The target is a DinB family protein from Fodinibius roseus.

Target sequence: MDTGKILVQQNITFLEQGETMVRDIGSDYYARLSIAESLGTIGSHYRHILDMYRCFLKGIGQGMIRYDQRDRDKNIENSAQAAIEESNRLISGLKETATLTNPEDPIKVQRTLRGNETVHLITSVGRELDVLTSHTVHHYAIIALILNSHGIECRQDFGVAPSTLEYRNDDKT

Starting minibinder sequence: MALPFERNEETAEELRREHEALFRYLGLEDDPEARRGMDALVRYARQEIDAETAYEQTPGFADL

Every structure and binding outcome here is a prediction, with no experimental measurement behind it.

What do the binder edits L3G, E14F and T58I do together? L3 has no steady target contact, E14 in helix 1 hydrogen-bonds to target T164 and the A161 backbone, and loop residue T58 rests on target L39. They are predicted to strengthen binding, and this design becomes the reference for subsequent edits. Binder F14 lies against target V137 and A161, while I58 touches target L39 and I142. Better coverage of nonpolar surface is a likely reason, though no single edit can take the credit.

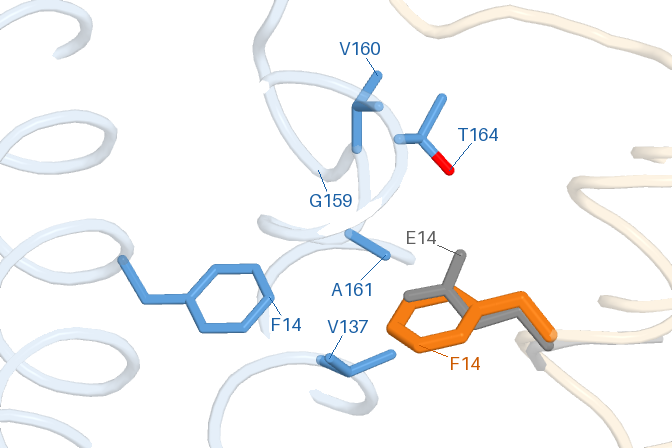
E14F near target V137, A161 and T164, with the old side chain gray, the new one orange and target residues blue. Here and below, any dashes link polar atoms that lie close in one sampled model; the description keeps to bonds found in a majority of the models.

How do F14W and A54T fare? Binder F14 contacts target V137 and A161, and A54 in helix 3 touches target L145. The pair is predicted to weaken binding and is dropped. W14 keeps V137 but trades A161 for the target's own F14, while T54 still meets L145. The larger ring may fit less well, or threonine may suit the helix poorly.

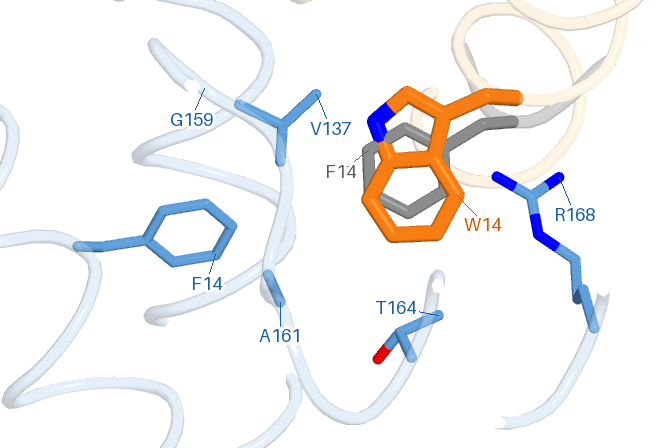
Binder F14W among target F14, V137 and A161.

What follows from A2G, E10V and Y25F? A2 makes no lasting contact. In helix 1, E10 hydrogen-bonds to target T164, and Y25 lies against target R127, E128 and V131, hydrogen-bonding to E128. This round is predicted to destabilize the complex greatly, so the reference stands. V10 touches target R168, and F25 remains by R127 and V131, but the bonds to T164 and E128 are gone. Losing either polar partner could be costly.

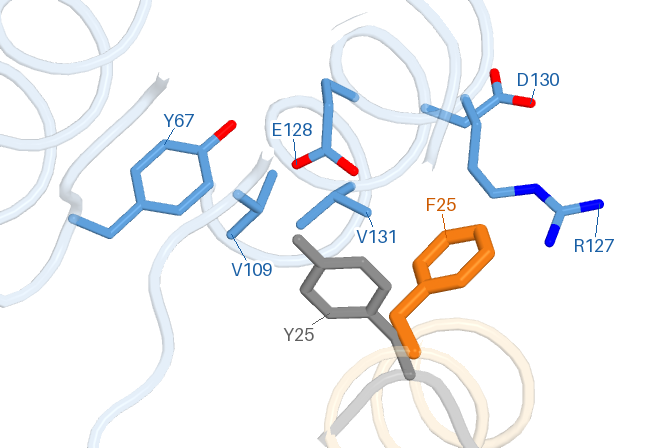
Y25F beside target R127, E128, D130 and V131.

What happens with Y25W and A51I? Y25 holds its hydrogen bond to target E128, and A51 in helix 3 touches target N148. Binding is predicted to weaken, and neither edit is kept. W25 still bonds to E128 and reaches target M52 and Y67, but leaves R127. I51 adds target L145 as binder A54 loses it. The extra bulk at either position may disturb the fit even with the E128 bond intact.

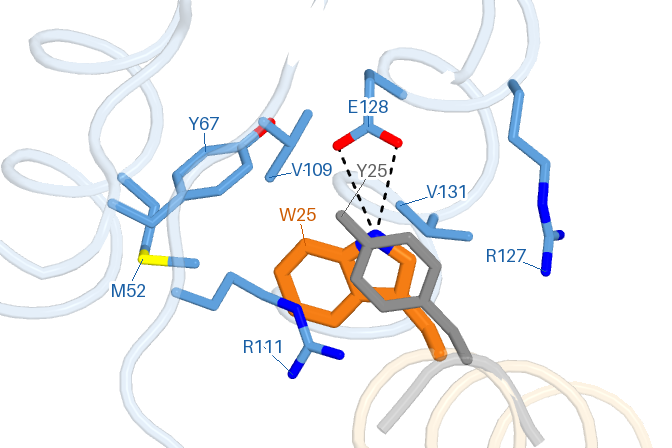
Y25W among target M52, Y67, R111, E128 and V131.

How does the complex respond to Y55R and I58V? Y55 in helix 3 contacts target A36 and L39, while I58 spans target L39 and I142. The edits are predicted to destabilize it and are set aside. R55 touches target I35 instead, and the shorter V58 no longer reaches I142. Thinner hydrophobic coverage is a plausible cause.

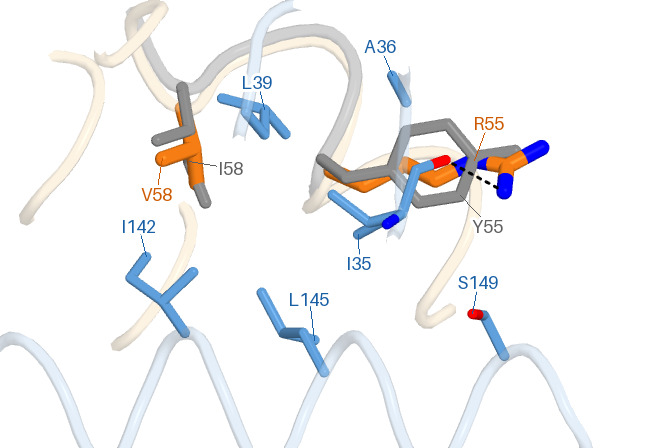
Y55R and I58V near target I35, A36, L39 and I142.

What comes of A2R, Y25R and L26R? A2 has no regular partner, Y25 sits on target R127, E128 and V131, and the L26 backbone hydrogen-bonds to target R111. The set is predicted to weaken binding sharply and is discarded. The binder cannot be placed reliably, so its new contacts are unknown. Repulsion from target R111 and R127 is one possible explanation.

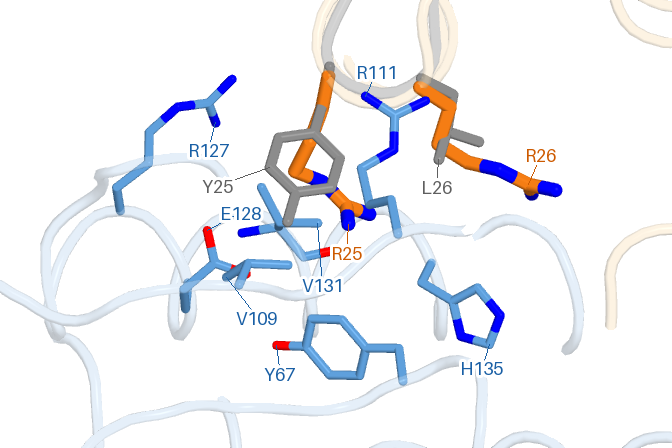
Y25R and L26R laid onto the earlier design's pose, near target R111, R127 and E128.

What is the effect of L22E and F61Y? L22 in helix 1 lies against target S134, H135 and H138, and loop residue F61 against target L39, H45, H138 and I142. Much weaker binding is predicted, leaving the reference in place. E22 only grazes leucine's former partners, while Y61 hydrogen-bonds to H138 but loses L39. Putting a charge where leucine was packed may be the larger penalty, although the edits are not tested apart.

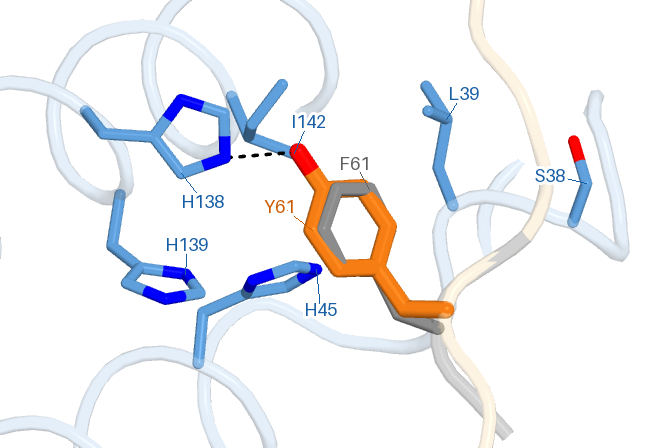
F61Y among target L39, H45, H138, H139 and I142.

Where do Y25K and Y55Q lead? Y25 bonds to target E128, and Y55 leans on target A36 and L39. They are predicted to destabilize the complex and are not retained. K25 forms a salt bridge with target D130 and a hydrogen bond with target S134, which loses its bond to binder E18. Q55 hydrogen-bonds to target S149 and the I35 backbone. These new polar links apparently fail to repay what is displaced.

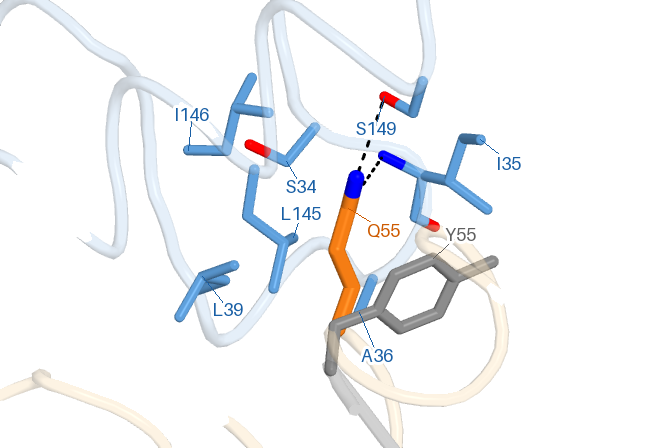
Y55Q near target I35, L39, L145 and S149.

What about F5Y, E18D and A51L? Loop residue F5 touches target A141, A144 and G159, E18 in helix 1 hydrogen-bonds to target S134, and A51 meets target N148. The combination is predicted to destabilize the complex severely and goes no further. No dependable pose emerges, so contacts cannot say whether the added hydroxyl, the shorter acid or the bulkier leucine is responsible.

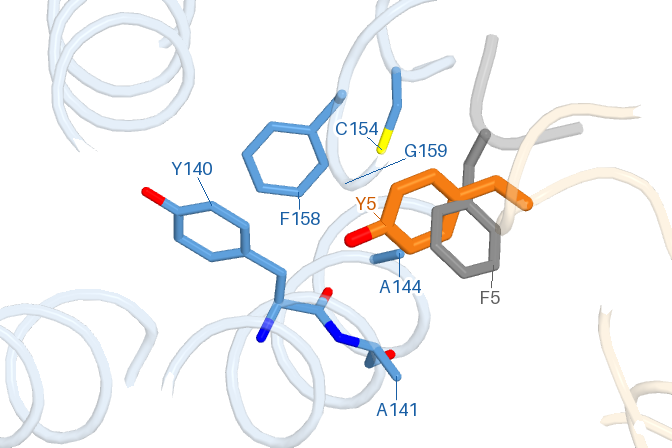
F5Y with target A141, A144, F158 and G159.

How do Y25E and L41I affect binding? Y25 contacts target R127, E128 and V131, and L41 in helix 2 contacts target A141, I142 and L145. They are predicted to weaken it, so the reference is unchanged. E25 makes a salt bridge with R127 but sits near the like charge of E128, and I41 loses L145. Both repulsion and lost packing may contribute.

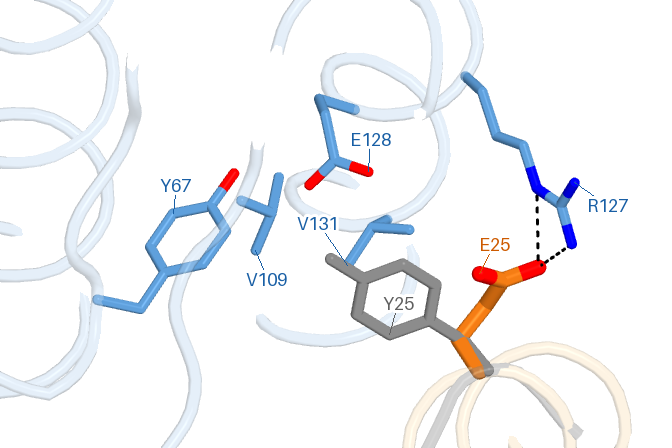
Y25E beside target R127, E128 and V131.

What do P4A and F61L bring? Loop residue P4 touches target E153 and C154, while F61 contacts target L39, H45, H138 and I142. Predicted binding is about the same, and the reference stays. A4 meets target L147, L61 retains H45 and I142, and binder D63 gains a salt bridge with target R70. The ring at position 61 seems replaceable, at least in this pairing.

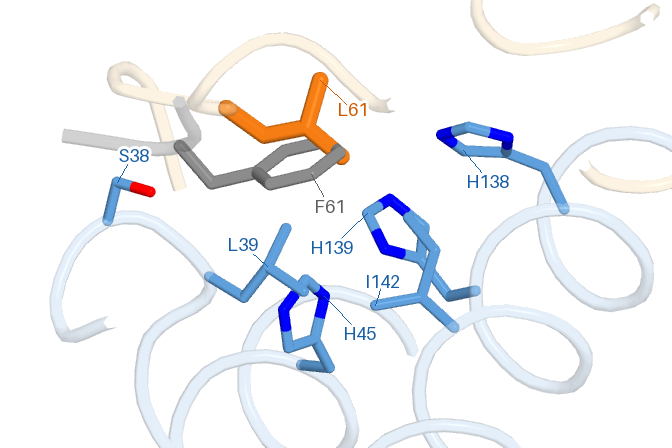
F61L among target L39, H45, H138 and I142.

How does the design do with P4L and Y55A? P4 rests on target E153 and C154, and Y55 on target A36 and L39. This pair is predicted to stabilize the complex, giving a new reference. The binder shifts, with L4 settling against target Y140 and G159 and making a backbone-to-backbone hydrogen bond with target F158. A55 hardly reaches tyrosine's old partners, while binder Y44 gains a hydrogen bond to target N148. Leucine offers a backbone NH that proline lacks, which may help, and the small alanine may allow the shift.

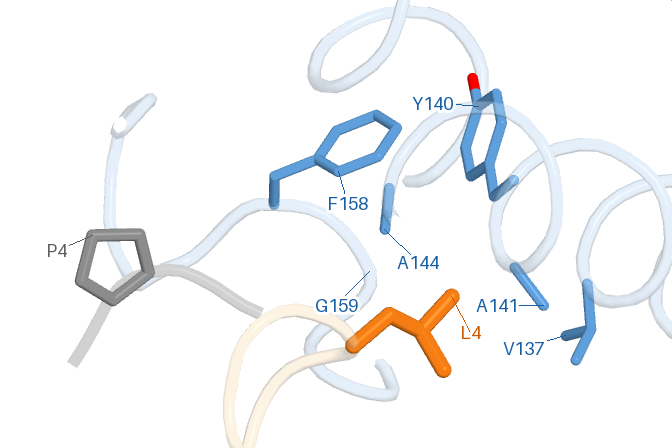
P4L near target Y140, F158 and G159, with the old binder laid onto the new pose.

What results from L4E, Y25E and L26R? L4 contacts target Y140, F158 and G159, Y25 bonds to target E128, and L26 just brushes target R111. The round is predicted to weaken binding greatly, and its edits are dropped. E4 leaves leucine's site and lies by target E153, E25 lies by E128 while pairing with target R127, and R26 makes little contact. Placing acids beside acids probably contributes to the loss.

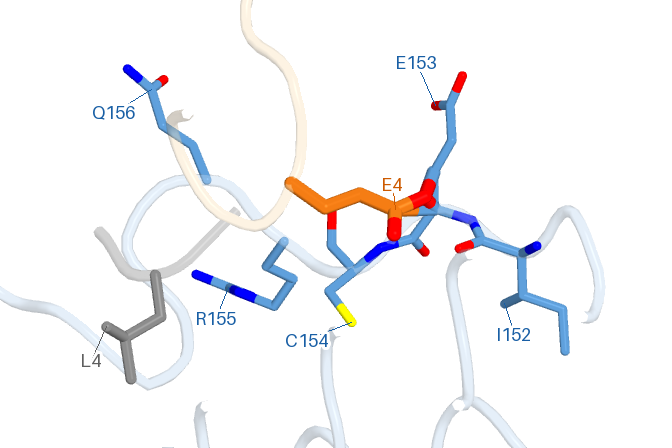
L4E near target E153 and C154, with the old binder laid onto the new pose.

What happens under L41F, E56R and I58T? L41 lightly touches target A141 and L145, E56 in helix 3 has no steady partner, and I58 contacts target L39 and I142. The predicted stability of the complex is essentially unchanged, so the reference remains. F41 sits against A141, I142 and L145, whereas T58 only skims L39. A gain at one position may offset a loss at the other.

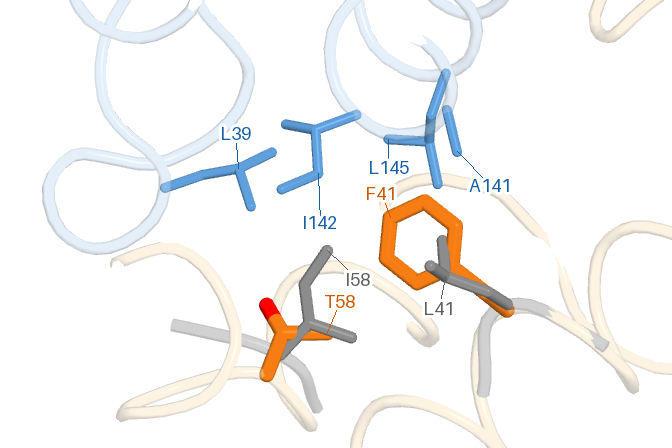
L41F and I58T with target L39, A141, I142 and L145.

How do A34M and P59L turn out? A34 in helix 2 has no lasting target contact, and loop residue P59 touches target S38. Together they are predicted to strengthen binding, and both enter the reference. L59 keeps S38 and adds target L39, plausibly extending the hydrophobic interface. M34 still has no steady partner, so contacts do not explain any part it plays.

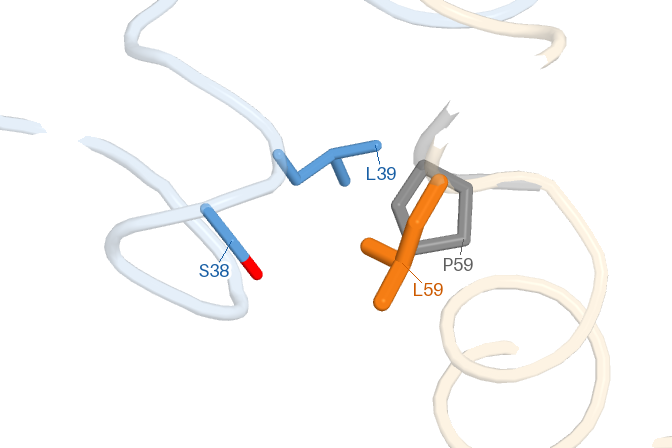
P59L beside target S38 and L39.

What do L4E and A62R do? L4 lies on target Y140, A141 and G159 and bonds to the F158 backbone, while the backbone of loop residue A62 hydrogen-bonds to target H138. They are predicted to destabilize the complex strongly and are left out. The binder shifts, E4 touches only target Q156, and R62 has no steady contact. Anchors near both ends of the binder appear to loosen.

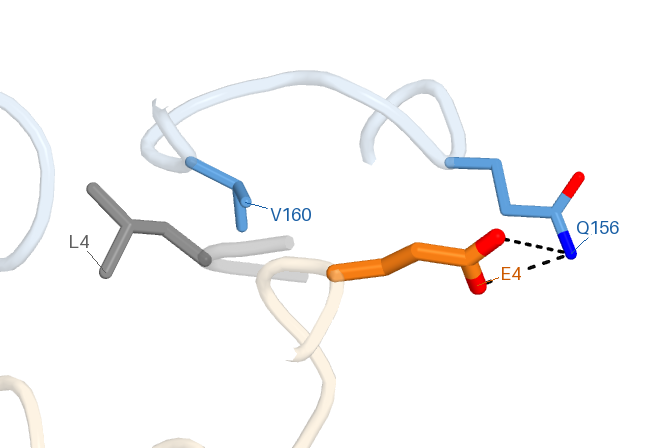
L4E near target Q156 and V160, with the old binder laid onto the new pose.

What is the outcome of A2I and L64H? A2 grazes target V160, and the terminal L64 rests on target H138 with a backbone hydrogen bond to target H135. Binding is predicted to weaken substantially, and the reference holds. I2 remains marginal, while H64 loses the hydrogen bond and only brushes target H135, H138 and H139. A polar ring may seat the tail less well than leucine does.

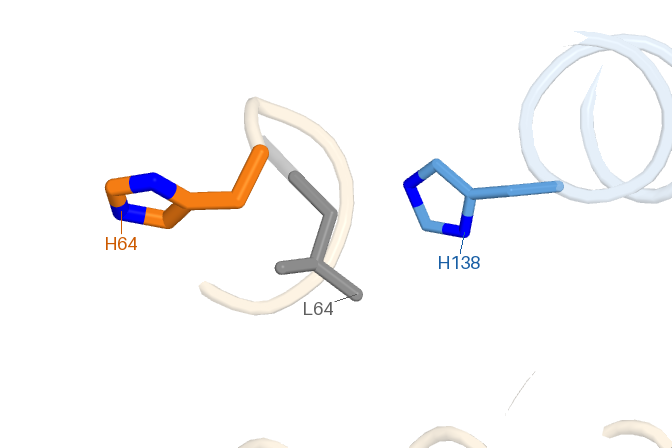
L64H beside target H138.

The best design overall comes from round 15 and carries L3G, P4L, E14F, A34M, Y55A, T58I and P59L. Together these edits are predicted to strengthen binding greatly over the start.

Final sequence: MAGLFERNEETAEFLRREHEALFRYLGLEDDPEMRRGMDALVRYARQEIDAETAAEQILGFADL

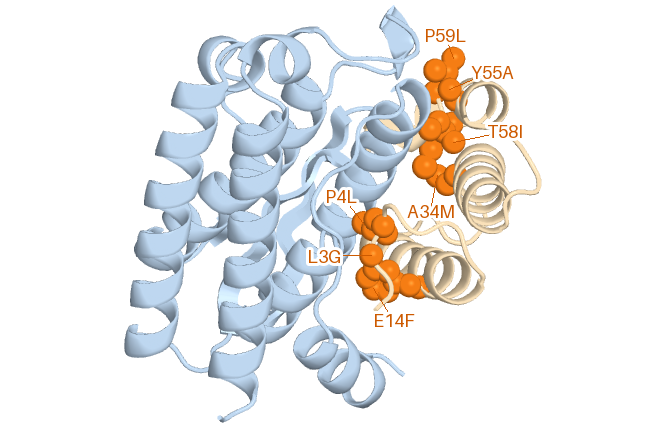
The whole final complex, with the target pale blue, the binder pale orange and side chains that differ from the start as orange spheres.

The predictions favor a binder that covers this target's nonpolar patches with hydrophobic side chains. Binder L4 and F5 occupy the region around target Y140, A144 and F158, binder F14 covers target V137, and binder I58 and L59 cover target L39. Binder L22, F61 and L64 meet target H135 and H138, with leucine apparently tolerated at 61. Alanine serves at binder positions 51 and 55.

They also favor keeping specific polar links: binder Y25 to target E128, E18 to target S134, H19 to target H138, Y44 to target N148 and D31 to target R114, although H19, Y44 and D31 are never edited. Every round that replaces Y25 is predicted to weaken binding, suggesting that both its shape and its hydroxyl matter. The predictions argue against acids at binder positions 4, 22 and 25, and against edits that undo the tail's backbone bonds to target H135 and H138. Because the edits always come in groups, each preference for a single position remains an inference.